Edits to a minibinder against a Campylobacter alpha/beta hydrolase

The target was an alpha/beta hydrolase from an uncultured Campylobacter species.

Target sequence: MQKSAIEIRGIPAAVWGSRSERVYIYAHGQCGSKEDAELLASVVCKQGRQVISFDLPGHGQRRHEPASYDPRRAILEFREILSYAKKRWDEVALFAVSLGAWLGLQSFRDEKLSDCLFVSPILDMK

Starting binder: MLSKKEKEAIKIAKEILKEAKKRGNAAYIDKSGSSLRIDIPLGIPEEQMKKIIELFLKLKELLKQ

Predicted structure:
């Protein structure tokens, strides 16, 4: 499966799969990284989609950075990923895990996505 | 009166929920006016997760038409 490393305004990212007009943004959970998108990519790339995944602050290639307890930086970066994706793909969807799902919800409140798949232990955030 | 497309979409949605619930966890499928959303629990084994993703893609394509 094709995987290309890229950087989006300083954010380490990876693009999975052959060129398509449709993409899933993959947002990992706690203790994860952009490489966790492999499972999603193994399914969706066979069906004419790509995946773009990125490292949250303090994760993956950014593990040397302090983990941020202030979500504002993570939200701004998530929006940069969304902007990048909307310029390059006709259809943008979200696959997100736990912390990534929460950040996605904060980041995409006013944005139209075709669909969202969340893997979450949130139990509706009580 | 449900169309053929609507009947098939309901069948796929039930299948997704069945796969997610086989592990004792709850799952939700929410179709708001402009987008399709599904929430599934953590801890689903990899093979079951692949099946859920495949079914979700099928449902999405069906509802786009």
């Amino acid at each position: 499966m094709q995987k290309s490393a890229i950087e989006i305004r300083g954010i380490p990212a990876a693009v999975w799969g052959s060129r398509s007009e449709r993409v899933y943004i993959y947002a990992h959970g706690q203790c994860g990284s952009k490489e966790d998108a492999e499972l999603l990519a193994s399914v969706v790339c066979k069906q004419g989609r790509q995946v773009i995944s990125f490292d949250l602050p303090g994760h993956g290639q950014r593990r040397h950075e302090p983990a941020s307890y202030d979500p504002r930086r993570a939200i701004l970066e998530f929006r940069e990923i969304l902007s990048y994706a909307k310029k390059r793909w006709d259809e943008v969807a979200l696959f997100a895990v736990s912390l990534g799902a929460w950040l996605g919800l904060q980041s995409f409140r006013d944005e139209k996505l075709s669909d969202c798949l969340f893997v979450s232990p949130i139990l509706d955030m009580k | 009166m449900l169309s053929k497309k609507e009947k098939e979409a309901i069948k796929i949605a039930k299948e997704i929920l069945k796969e997610a619930k086989k592990r004792g966890n709850a799952a939700y499928i929410d179709k708001s006016g402009s987008s399709l959303r599904i929430d599934i629990p953590l801890g689903i084994p990899e093979e079951q997760m692949k099946k859920i993703i495949e079914l979700f893609l099928k449902l999405k394509e069906l509802l786009k038409q």

Every structure and outcome here was a computer prediction, not a laboratory measurement.

The first candidate, p.Glu54Arg/p.Leu57Glu, was predicted to bind about as tightly as the starting design, which remained the incumbent. Both edits lay in the binder's second helix. Arg54 rested against target Val43, as the glutamate had. Glu57 kept the leucine's contacts with target Tyr24, Val44, Gln47 and Arg49, adding a hydrogen bond to Tyr24 and a salt bridge to Arg49, without evident net benefit.

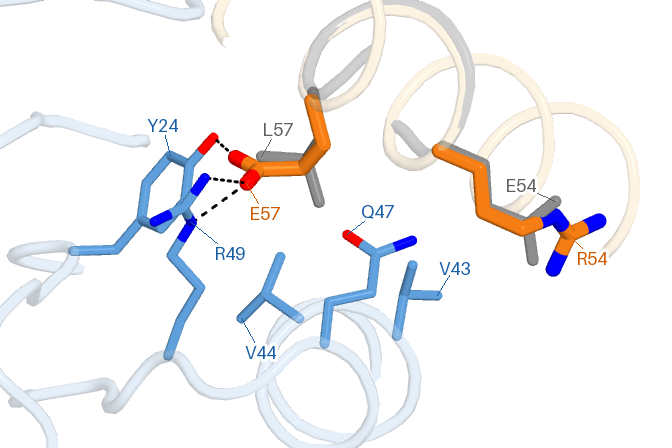
The p.Glu54Arg/p.Leu57Glu edits, with old side chains in gray, new ones in orange, and target Tyr24, Val43, Val44, Gln47 and Arg49 in blue. Each close-up shows one of several predicted models, with close polar atoms joined by dashes; the text counts only contacts that most of the models share.

With p.Lys50Glu/p.Glu61Ile, predicted binding deteriorated, and the incumbent stood. In the same helix, Glu50 preserved the lysine's packing on target Leu39 and Val43. Ile61, however, gave up the glutamate's salt bridges to target Arg22 and Arg49 and found no steady partner, making it the likelier cause.

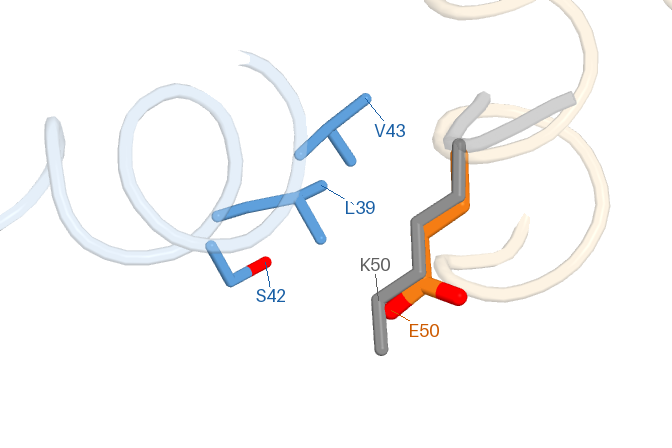
The p.Lys50Glu edit beside target Leu39, Ser42 and Val43.

The p.Ile38Val/p.Ile40Met variant was modelled as an equivalent binder and was not kept. Both isoleucines belonged to the binder's second strand, which paired backbone to backbone with a target strand, and both had packed on target Leu117. That pairing slid by two residues: Val38 bonded to target Phe118 and Ser120 instead of Cys116 and Phe118, while binder Leu36 took over the Leu117 contact. Met40 still touched target Val119. The shifted register apparently offered comparable support.

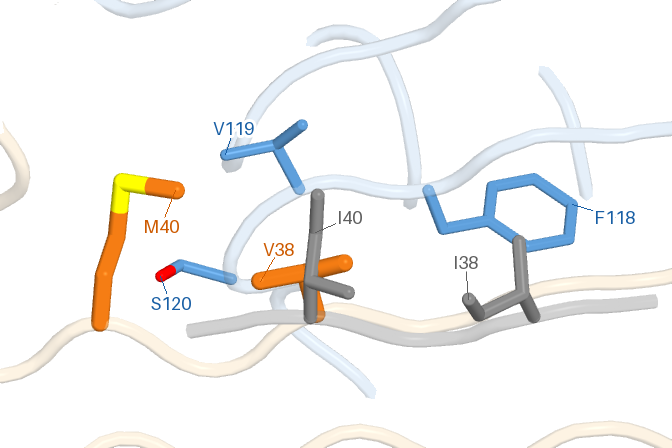
The p.Ile38Val/p.Ile40Met edits near target Phe118, Val119 and Ser120, with the old binder laid onto the new pose.

The p.Leu42Glu/p.Lys60Ser candidate was predicted to bind more tightly, and it became the incumbent. In the loop after the strand, Glu42 kept contact with target Ser120 but lost Val119. In the second helix, Lys60 had formed salt bridges with target Glu91 and Asp115 while sitting close to the like-charged Arg49; Ser60 simply hydrogen-bonded to Asp115. Relief of that repulsion may have outweighed the lost bridges, although neither edit was tested alone.

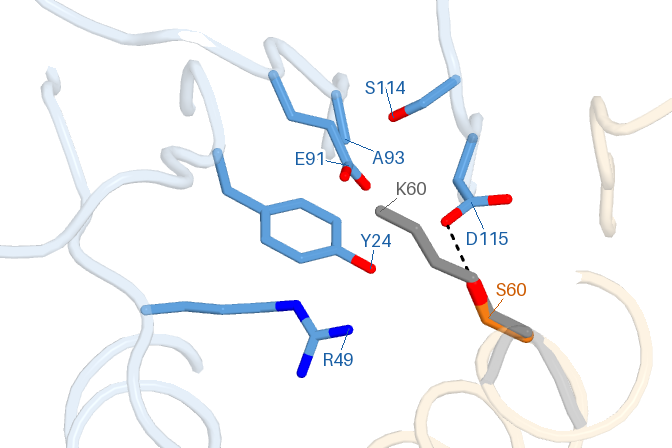
The p.Lys60Ser edit among target Tyr24, Arg49, Glu91, Ser114 and Asp115.

For p.Leu36Val/p.Ile38Ser, predicted binding fell sharply, and the candidate was discarded. No reliable bound arrangement emerged. Leu36, in the loop before the binder strand, had bonded through its backbone to target Ser114, Asp115 and Cys116, while Ile38 had covered target Leu117. Shrinking both side chains, and making one polar, plausibly withdrew hydrophobic support from the strand pairing.

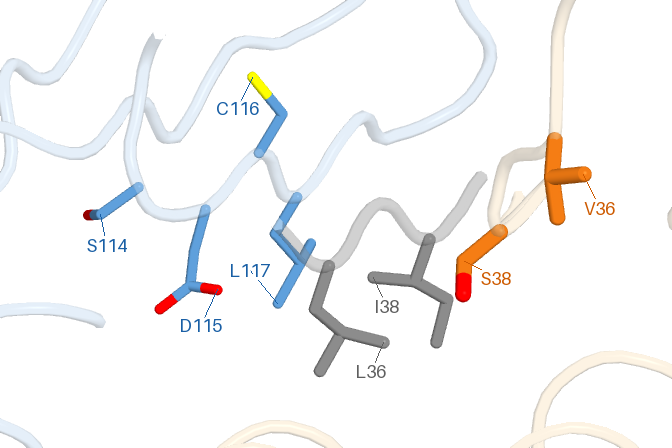
The p.Leu36Val/p.Ile38Ser variant laid onto the earlier pose, beside target Ser114, Asp115, Cys116 and Leu117.

Set against the incumbent, p.Leu57Asp was a stronger predicted binder and replaced it. The aspartate surrendered the leucine's packing on target Val44 and Gln47, but formed salt bridges with both Arg22 and Arg49 and a hydrogen bond to Tyr24. This single edit suggested that the basic patch suited a short carboxylate. The longer glutamate tried earlier, in a different background, had bridged only Arg49.

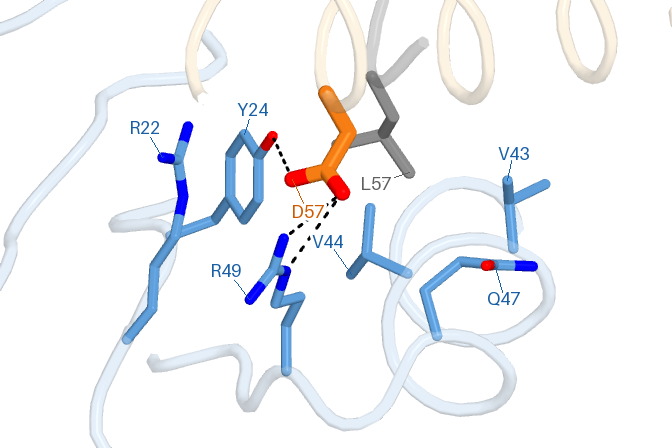
The p.Leu57Asp edit among target Arg22, Tyr24, Val44, Gln47 and Arg49.

The p.Phe56Asp/p.Lys64Arg candidate was expected to bind far less tightly and was rejected. The model could not place it with confidence. Phe56, in the second helix, had lain against target Tyr24, Asp115, Cys116 and Leu117, and binder Lys64 had bridged to Asp115. Arginine conserved that positive charge, so suspicion fell on replacing an aromatic ring with a carboxylate, which is costly to bury, especially beside another acid.

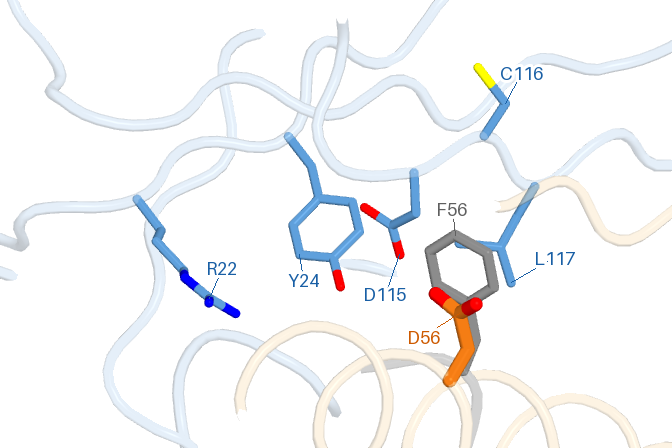
The p.Phe56Asp edit near target Arg22, Tyr24, Asp115, Cys116 and Leu117.

With p.Ile38Leu, expected binding persisted essentially unchanged, as did the incumbent. Leucine reproduced the strand's backbone bonds to target Cys116 and Phe118 and its packing on Leu117, although binder Ile52 lost touch with Leu117. An aliphatic side chain of the same size seemed sufficient.

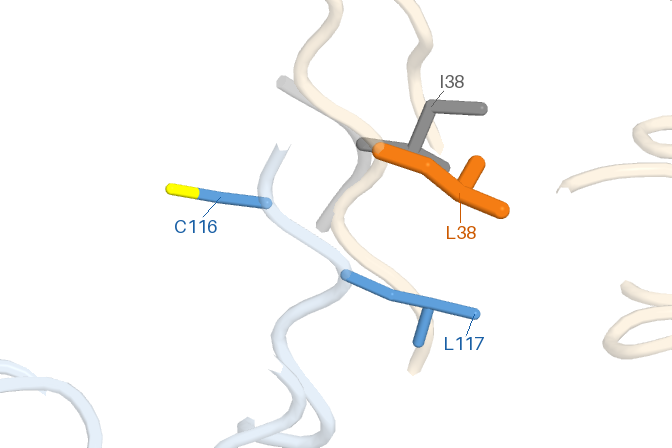
The p.Ile38Leu edit beside target Cys116 and Leu117.

The p.Ile38Tyr/p.Ser60Asp variant was a much weaker predicted binder and was dropped. It had no dependable docking position, so any explanation was tentative. Tyrosine may have been too bulky for the isoleucine's place against target Leu117, while Asp60 put a negative charge where serine had hydrogen-bonded to target Asp115.

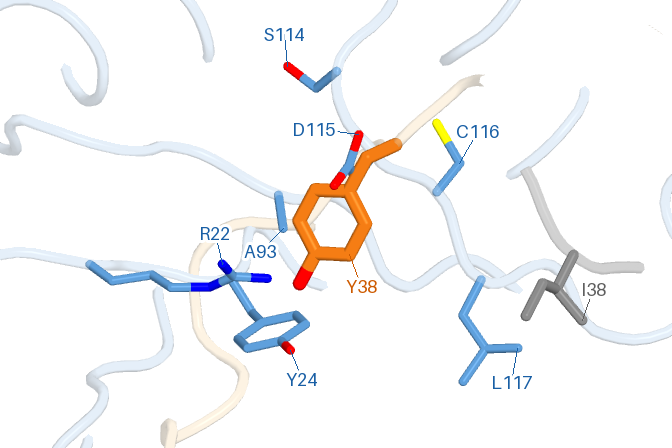
The p.Ile38Tyr edit laid onto the earlier pose, near target Tyr24, Asp115, Cys116 and Leu117.

The p.Ser35Glu candidate was computed to bind about as tightly as the incumbent, which was retained. In the loop before the strand, glutamate lost the serine's hydrogen bond to the backbone of target Leu113 but still leaned on that residue. The bond appeared dispensable.

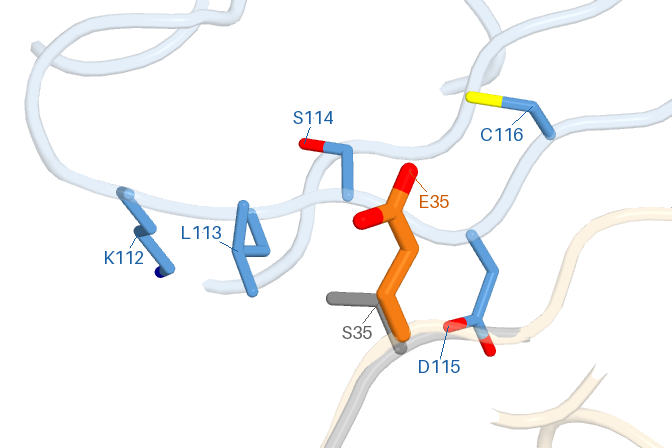
The p.Ser35Glu edit near target Lys112, Leu113 and Ser114.

For p.Lys50Leu/p.Phe56Glu, computed binding deteriorated greatly, and neither edit was kept. The model found no credible complex. Leucine could in principle have maintained the lysine's packing on target Leu39 and Val43, whereas glutamate removed the ring lying against target Tyr24 and Leu117. Two steep losses with an acid at binder position 56, each with a different companion edit, implicated the phenylalanine without isolating it.

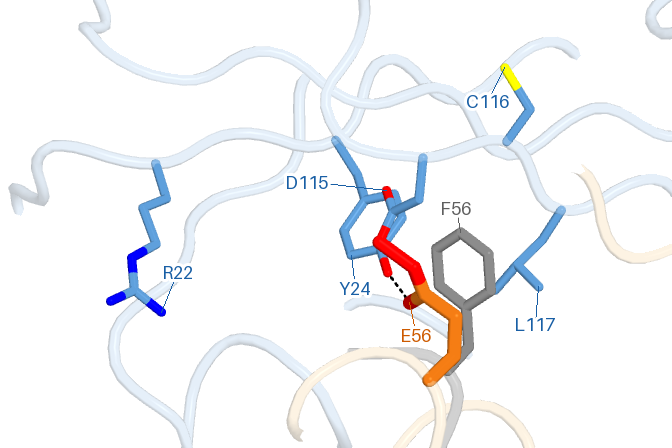
The p.Phe56Glu edit near target Arg22, Tyr24, Asp115, Cys116 and Leu117.

The p.Leu36Ile/p.Met49Ile variant matched the incumbent in predicted strength and did not displace it. Ile36 preserved the loop's contacts with target Asp115 and Cys116. In the second helix, Ile49 lost the methionine's packing on target Phe95 and only grazed Leu39, while binder Ile40 drew away from target Leu117. These hydrophobic losses seemed tolerable.

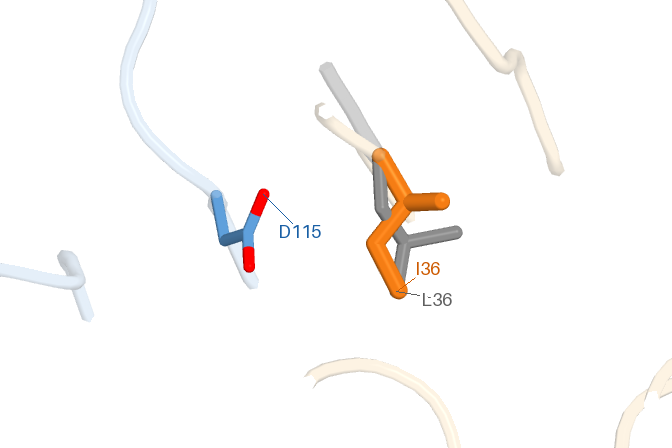
The p.Leu36Ile edit beside target Asp115.

The p.Asp57Asn/p.Ser60Asp candidate was predicted to bind less tightly and was set aside. Asn57 hydrogen-bonded to target Tyr24, Gln47 and Arg49 but forfeited both salt bridges. Asp60 gained a bridge to Arg49, at the price of approaching the negative target Asp115. Either change could have contributed. Because this complex still formed with Asp60, Tyr38 looked the more likely source of the earlier collapse.

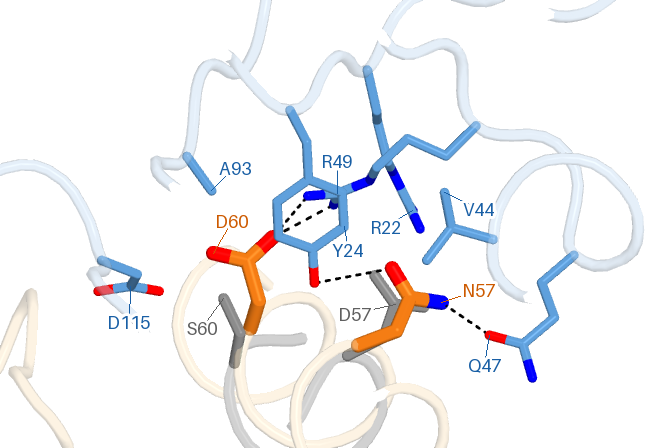
The p.Asp57Asn/p.Ser60Asp edits among target Arg22, Tyr24, Gln47, Arg49 and Asp115.

With p.Ser3Thr/p.Ser35Tyr, modelled binding held level, and the incumbent stayed. Binder position 3 had no steady target contact with either side chain. Tyr35, like the glutamate before it, touched target Leu113 without the serine's hydrogen bond, again suggesting a permissive loop position.

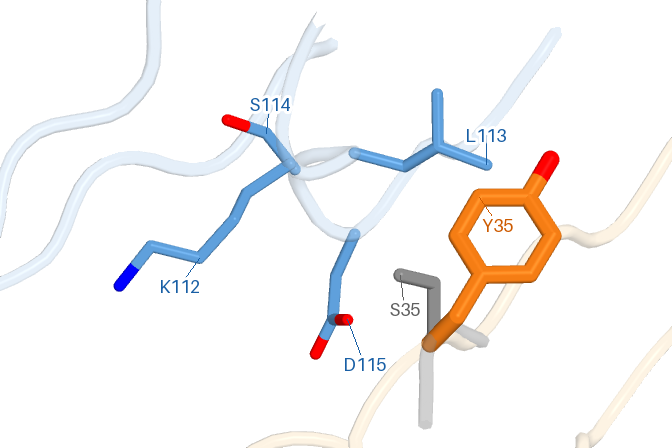
The p.Ser35Tyr edit near target Lys112, Leu113 and Ser114.

The p.Asp39Val/p.Asp57Leu variant was computed to be a weaker binder and was not adopted. On the strand, Val39 kept the aspartate's contacts with target Phe118 and Pro121. Leu57 recovered its packing on target Val44 and Gln47 but lost the bridges to Arg22 and Arg49 and the hydrogen bond to Tyr24. Since this reversed an earlier isolated gain, it was the probable cause.

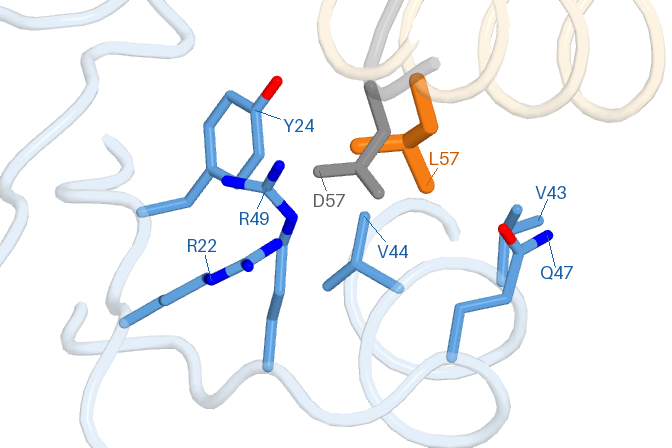
The p.Asp57Leu edit among target Arg22, Tyr24, Val44, Gln47 and Arg49.

The p.Ser34Gly/p.Gln48Arg candidate was expected to bind more tightly and became the incumbent. In the loop, Gly34 lost the serine's hydrogen bond to target Lys112 and scarcely reached that residue. Position 48, in the second helix, had no steady target contact before or after. Binder Arg37 regained a contact with target Cys116, but the contacts did not clearly explain the improvement.

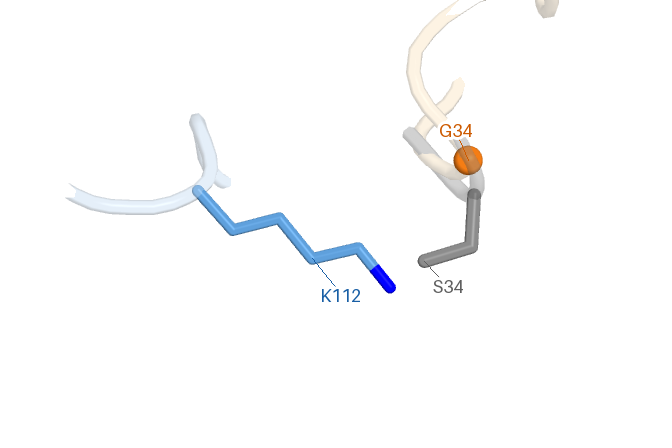
The p.Ser34Gly edit beside target Lys112.

That incumbent was the best design overall. It carried p.Ser34Gly/p.Leu42Glu/p.Gln48Arg/p.Leu57Asp/p.Lys60Ser and was predicted to bind far better than the starting design, with a confidently modelled interface.

Final binder: MLSKKEKEAIKIAKEILKEAKKRGNAAYIDKSGGSLRIDIPEGIPEERMKKIIELFDKLSELLKQ

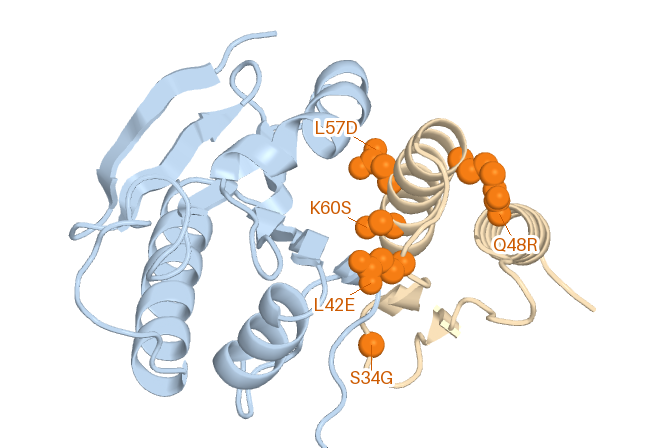
The final complex, with the target in pale blue, the binder in pale orange and the side chains that differ from the start as orange spheres.

The predictions favored a binder whose residues 36 to 40 paired through their backbone with target Cys116 to Ser120, with isoleucine or leucine at position 38 covering target Leu117. Alongside, the second helix supplied hydrophobic packing: Phe56 against target Tyr24 and Leu117, and Ile53, never varied, against target Leu40, Val43 and Phe95. The target's Arg22 and Arg49 were best met by aspartate at binder position 57, supported by glutamate at 61, with a small neutral serine at 60 beside target Asp115. Binder position 35 accepted varied side chains, and 36 and 49 accepted isoleucine. The changes to avoid, judging from paired edits, were an acid at 56 or 60, a small polar or bulky aromatic residue at 38, and loss of the negative charge at 57 or 61.